# Nanobody substitutions against a YdhG-like protein

The target is a YdhG-like domain-containing protein from Actinomycetes.

Target sequence: MSVVNEDAERLLAAREPRVAELARSLSALILAVYPEAVVTVDGGDIGFGSGTGYTGLVFVVTPHIRHVNLGIAGGATLPDPAGLMAGTGKVHRHVQIRHADDLARPELRELMVAALARRH

Starting nanobody, numbered sequentially along the chain: QLQLVESGGGLVQPGGSLRLSCEASGFTFGRLIDYWYRQAPGKQRELVAFILDTGTTGYADSVKGRFTISRDNAKNTVYLQMNSLRPEDTAIYYCVTLVFRGGKLELYWGKGTPVTVSS

All structures and effects on binding here are computed predictions, not measurements.

## 1. What do Ile33Trp and Leu52Tyr do together?

Predicted binding is sharply reduced. In the starting baseline, the binder's Ile33 (CDR1) rests against target Arg109, and its Leu52 (CDR2) against target Arg109, Glu110 and Val113. The variant cannot be placed reliably. Two large rings may crowd this helix, though neither substitution is tested alone.

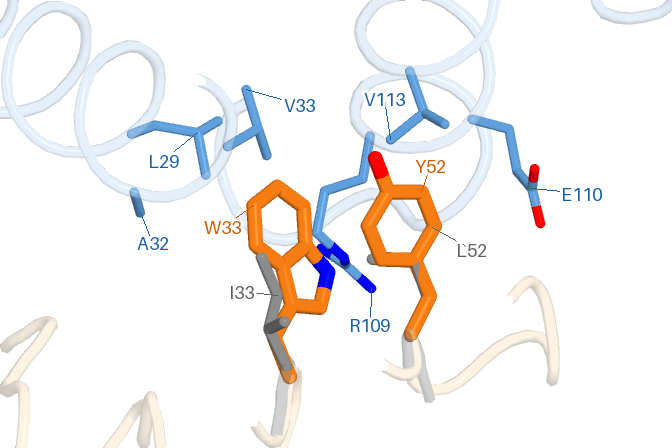
Ile33Trp and Leu52Tyr overlaid on the baseline pose near target Arg109 and Val113, with old side chains gray, new ones orange and target residues blue. In every panel, a dashed line is a polar contact in that particular model; a bond that most other predictions lack is treated as absent in the text.

## 2. How does Leu32Glu fare?

It is predicted to be strongly deleterious. Leu32 in CDR1 lies against target Arg109, and with glutamate there the docking becomes uncertain. Although an acid could pair with arginine, this contact probably depends on nonpolar packing along the arginine side chain.

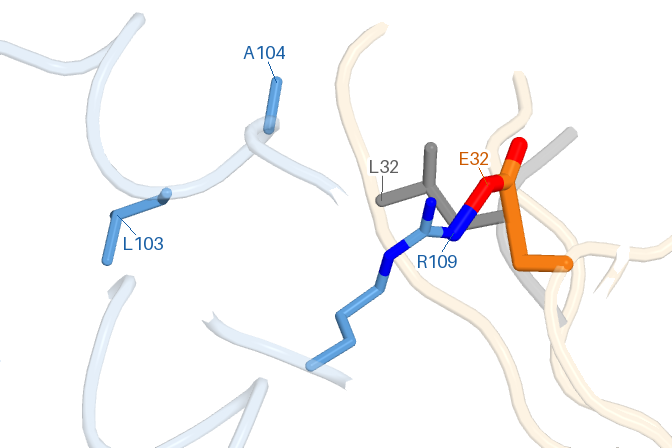
Leu32Glu beside target Leu103, Ala104 and Arg109.

## 3. What is the effect of Thr56Ser?

The substitution is predicted to impair binding. Serine keeps this CDR2 position's hydrogen bond to target Glu110, but binder Leu98 loses contact with target Ala32. Threonine's methyl group may help steady the interface, although the local contacts do not explain the loss.

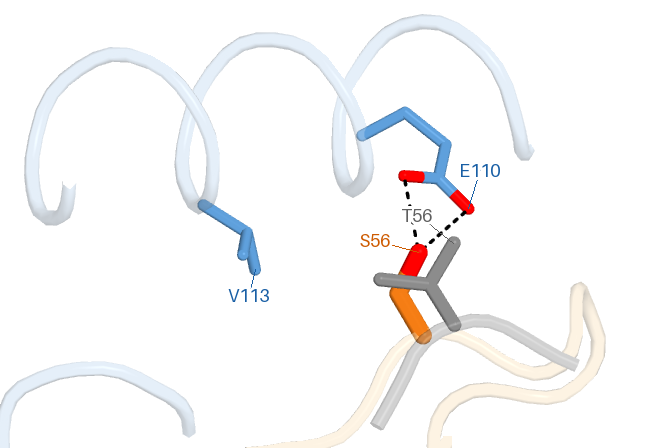
Thr56Ser with target Glu110 and Val113.

## 4. What follows from Phe50Leu with Thr54His?

Predicted binding falls steeply. In the baseline's CDR2, Phe50 leans on target Val113, while Thr54 both touches and hydrogen-bonds to target Glu110. The variant has no dependable pose, which could reflect losing the phenyl ring, the hydroxyl or both.

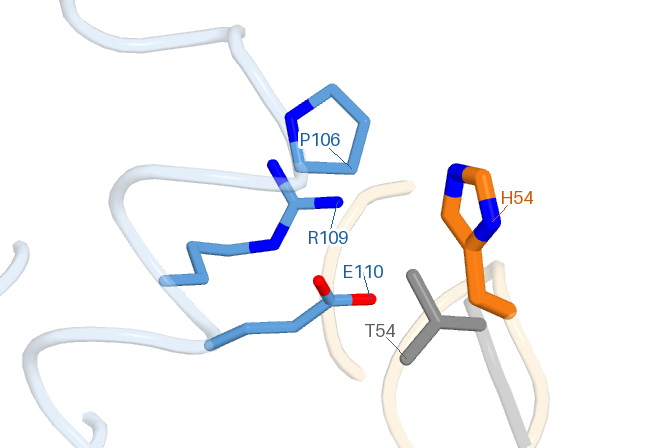
Thr54His near target Pro106, Arg109 and Glu110.

## 5. What happens with Thr54Ser and Thr56Ser?

The pair is predicted to be highly deleterious. Both binder threonines hydrogen-bond to target Glu110. Serines retain the hydroxyls, yet no clear binding arrangement emerges, suggesting that threonine's branched shape helps position them.

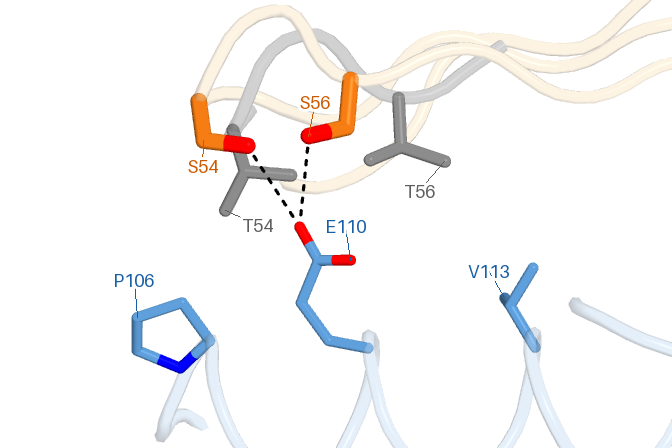
Thr54Ser and Thr56Ser alongside target Pro106, Glu110 and Val113.

## 6. How does Lys104Arg compare with the baseline?

Predicted binding is essentially unchanged. Lys104 in CDR3 only grazes target Glu21, whereas arginine forms a salt bridge with it. The cost of drawing both charges away from water may cancel the attraction. Lysine stays.

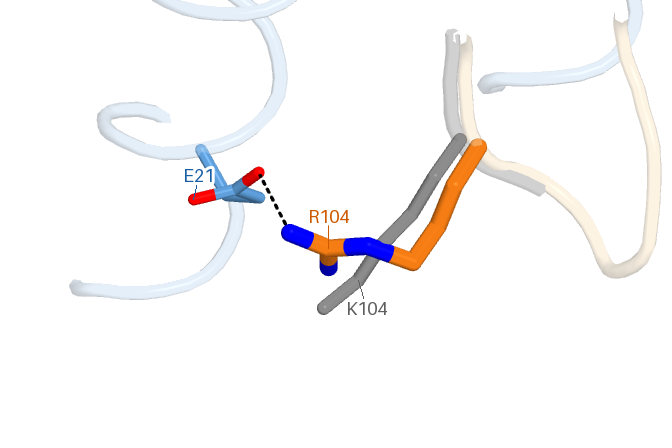
Lys104Arg next to target Glu21.

## 7. What do Phe50Asn and Leu52Phe do as a pair?

They are predicted to impair binding. Binder Asn50 loses the contact with target Val113, while Phe52 keeps target Arg109 and Val113 and trades Glu110 for Val33. Elsewhere, binder Leu47, Thr56 and Leu107 lose their contacts with target Pro35, Glu110 and Met1, respectively. A ring at 52 apparently cannot stand in for one at 50.

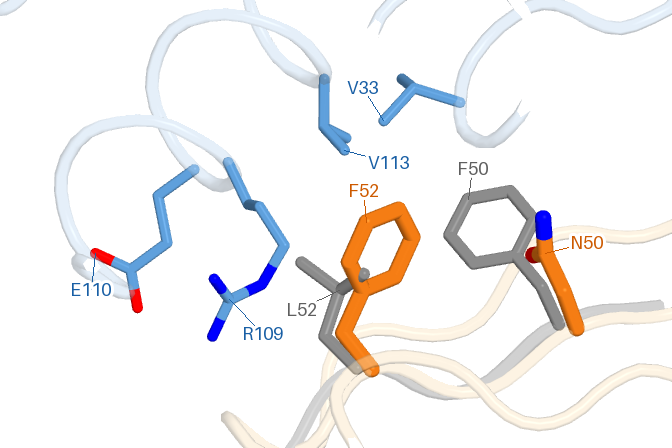
Phe50Asn and Leu52Phe with target Val33, Arg109, Glu110 and Val113.

## 8. What does Leu52Glu do?

It greatly reduces predicted binding. The binder's leucine spans target Arg109, Glu110 and Val113, and glutamate leaves the complex poorly defined. A carboxylate here would plausibly repel Glu110 and suit the nonpolar Val113 badly.

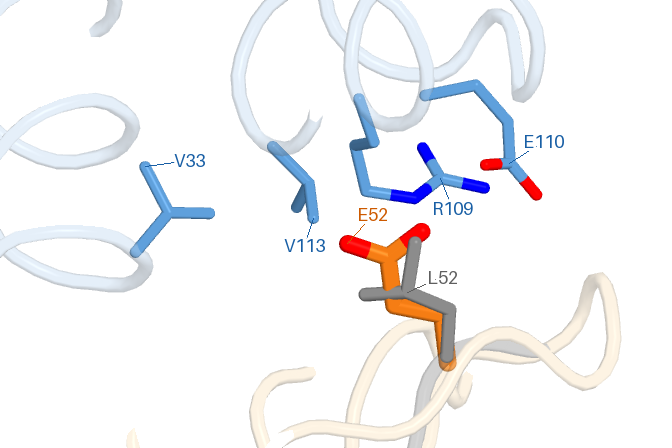
Leu52Glu overlaid on the baseline pose by target Arg109, Glu110 and Val113.

## 9. How do Asp53Leu and Phe100Tyr fare?

This variant is predicted to impair binding severely. Asp53 in CDR2 forms a salt bridge with target Arg109, and Phe100 in CDR3 covers target Ala100, Asp101 and Ala104. Removing the charge, adding a hydroxyl near Asp101, or both could explain why the variant's placement is uncertain.

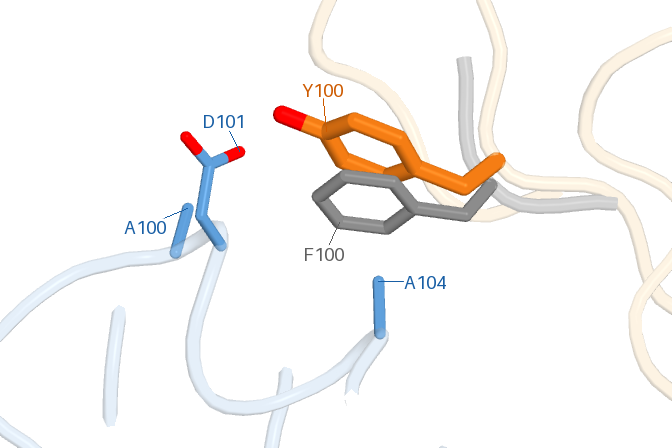
Phe100Tyr overlaid on the baseline pose by target Ala100, Asp101 and Ala104.

## 10. What is the effect of Leu105Phe?

Predicted binding is greatly improved. Leu105 in CDR3 contacts only target Leu29, whereas phenylalanine also reaches Ser25 and Leu103. The broad ring seems to fill the space between these helical segments, outweighing the lost contact between binder Phe100 and target Asp101. This variant becomes the baseline.

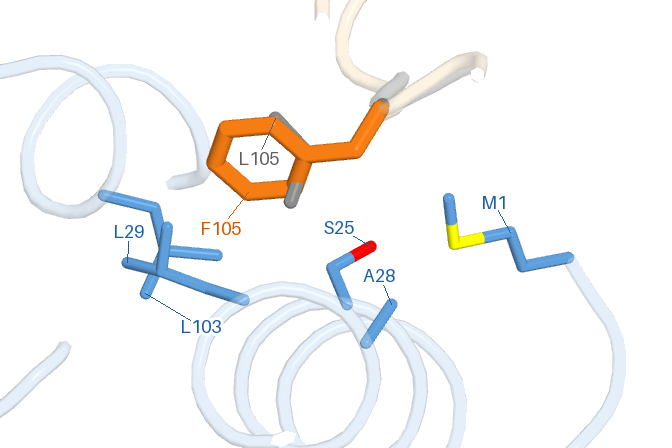
Leu105Phe among target Ser25, Leu29 and Leu103.

## 11. What happens with Phe105Met?

The substitution is predicted to be strongly deleterious. Methionine still touches target Leu29 and Leu103 but exchanges Ser25 for Met1. Since both leucine and methionine trail phenylalanine, a rigid, flat shape probably matters beyond hydrophobicity alone. Phe105 stays.

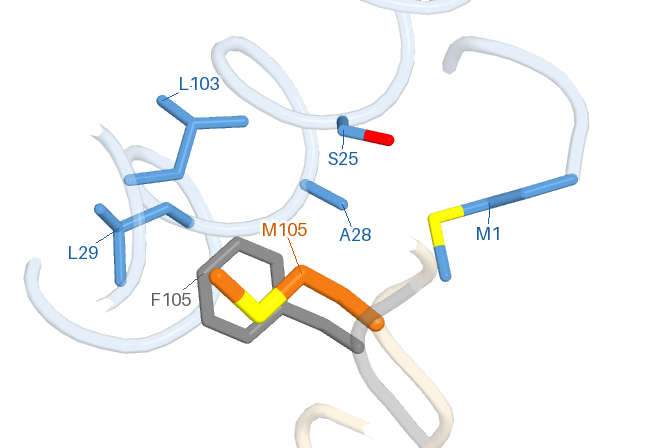
Phe105Met with target Met1, Ser25, Leu29 and Leu103.

## 12. What follows from Phe29Ser with Gly58Val?

Together they are predicted to be beneficial. Binder position 29 in CDR1 has no lasting target contact before or after. Val58 in CDR2 just brushes target Val113, which glycine does not, and binder Phe50 gains contact with target Val33. Valine may nudge that ring into place, but the two substitutions' contributions cannot be separated. Both join the baseline.

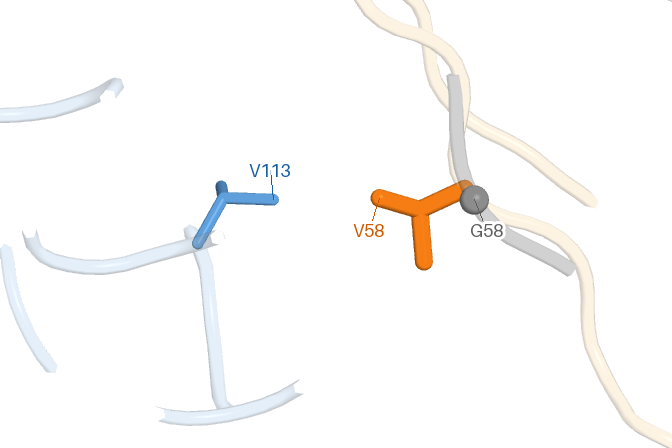
Gly58Val near target Val113.

## 13. How does Phe50Asp fare?

Predicted binding drops sharply. Aspartate gives up the ring's contacts with target Val33 and Val113, and binder Leu52 loses touch with target Glu110. A short, charged side chain is likely a poor partner for two valines.

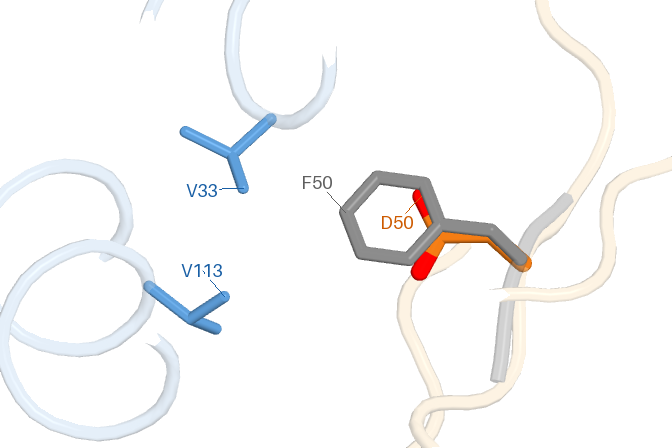
Phe50Asp beside target Val33 and Val113.

## 14. What does Leu32Ile do?

It is predicted to be neutral. Isoleucine sits against target Arg109 as leucine does, so this position seems to tolerate different branching in a nonpolar side chain of the same size. The baseline keeps leucine.

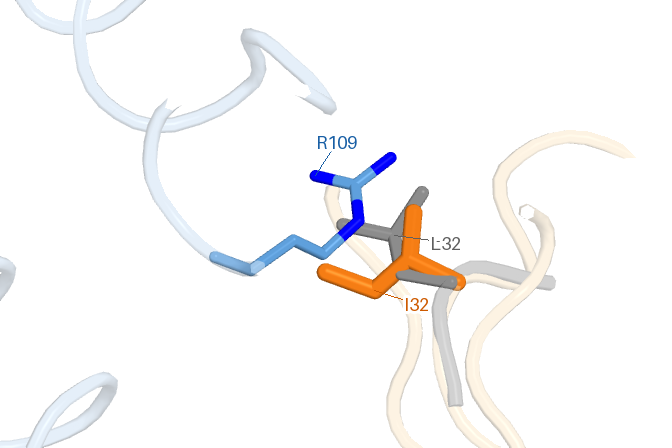
Leu32Ile next to target Arg109.

## 15. How does Lys104Arg fare on the current baseline?

Predicted binding stays about the same. The binder's lysine now already touches target Glu21 and forms a salt bridge with it. Arginine keeps the bridge and shifts its packing to target Met1, apparently an even exchange. Lysine is retained.

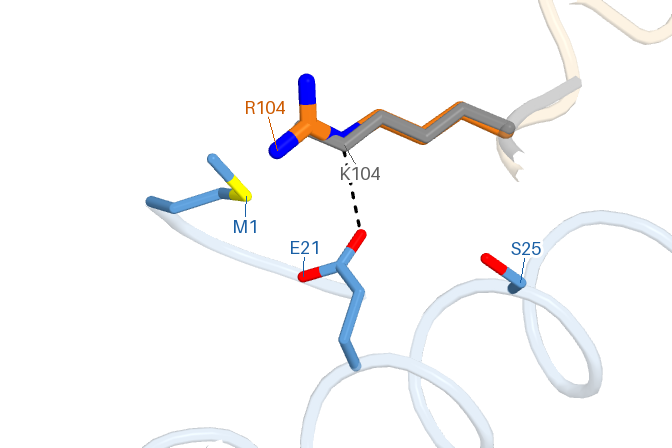
Lys104Arg with target Met1, Glu21 and Ser25.

## 16. What is the effect of Asp53Tyr?

A large loss of binding is predicted. Tyrosine cannot reproduce the salt bridge to target Arg109, and the variant has no reliable pose. Like the earlier variant containing Asp53Leu, this suggests that the negative charge matters, though added bulk may contribute.

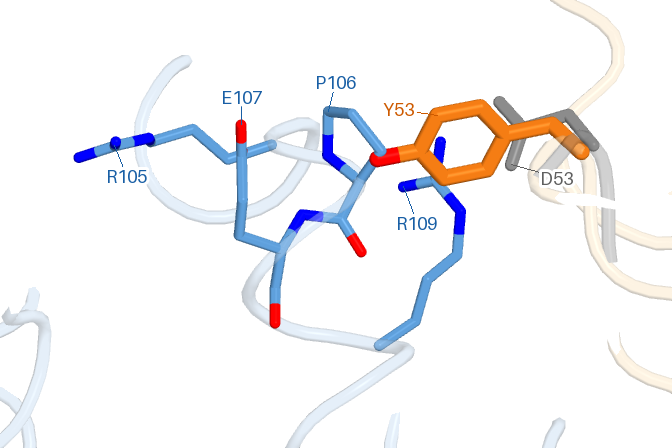
Asp53Tyr overlaid on the baseline pose by target Arg105, Pro106, Glu107 and Arg109.

## 17. What happens with Leu52Lys?

It is predicted to impair binding severely. Lysine could in principle pair with target Glu110, but it also brings a positive charge toward Arg109, and the docking becomes uncertain. With either charge disfavored here, leucine's nonpolar packing looks important.

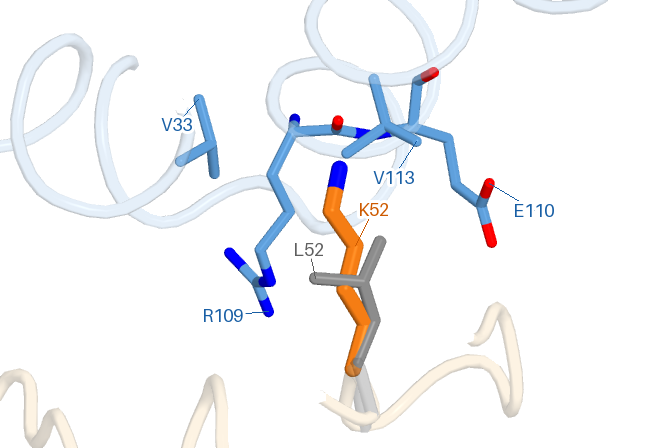
Leu52Lys overlaid on the baseline pose by target Arg109, Glu110 and Val113.

## 18. What do Leu32Tyr and Leu52Glu do together?

Predicted binding is much reduced. Both binder leucines contact target Arg109, and without them no convincing complex emerges. Leu52Glu alone is strongly deleterious in the earlier prediction, so this says little about tyrosine at 32.

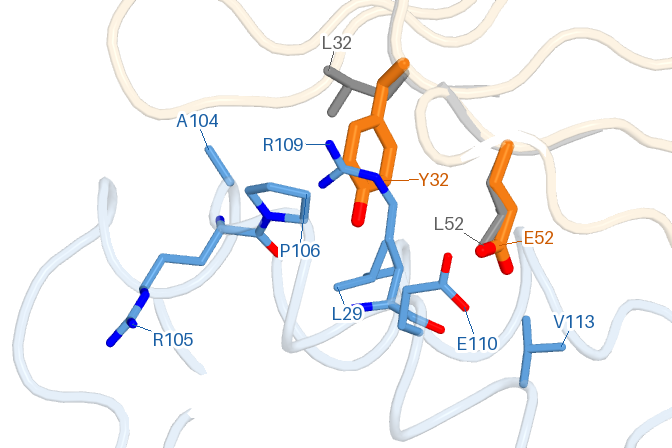
Leu32Tyr and Leu52Glu overlaid on the baseline pose by target Arg109, Glu110 and Val113.

## What this target wants from a binder

The best design carries Phe29Ser, Gly58Val and Leu105Phe. Its interface is confidently modelled, and its predicted binding is far better than that of the start.

Final sequence: QLQLVESGGGLVQPGGSLRLSCEASGFTSGRLIDYWYRQAPGKQRELVAFILDTGTTVYADSVKGRFTISRDNAKNTVYLQMNSLRPEDTAIYYCVTLVFRGGKFELYWGKGTPVTVSS

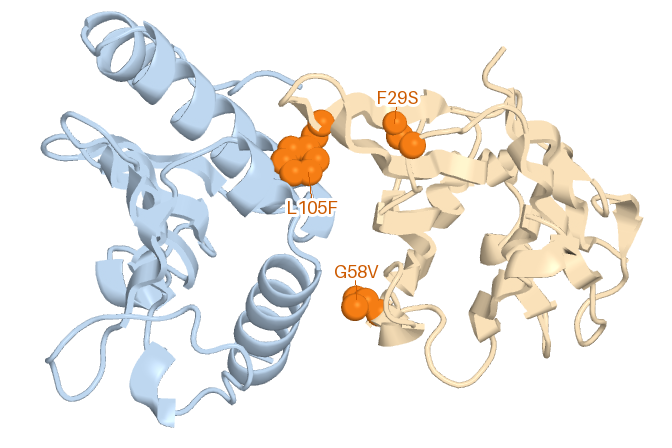
The final complex, with the target pale blue, the binder pale orange and side chains that differ from the start as orange spheres.

The predictions favor two aromatic anchors on the binder: Phe105 against target Ser25, Leu29 and Leu103, and Phe50 against target Val33 and Val113. Around target Arg109, they favor leucine or isoleucine at binder position 32, leucine at 52 and aspartate at 53, with threonines at 54 and 56 hydrogen-bonding to target Glu110. Either lysine or arginine at 104 suits target Glu21.

Binder Tyr35 and Leu98 on target Ala32, Leu47 on target Pro35, Phe100 on target Ala100 and Ala104, and a backbone hydrogen bond from Gly103 to target Ser25 complete the modelled interface, though none is tested alone.

The predictions argue against acids at binder positions 32 and 50, either charge at 52, tyrosine at 53, trimming Thr56 to serine with or without the same change at 54, and replacing the ring at 105 with a flexible chain.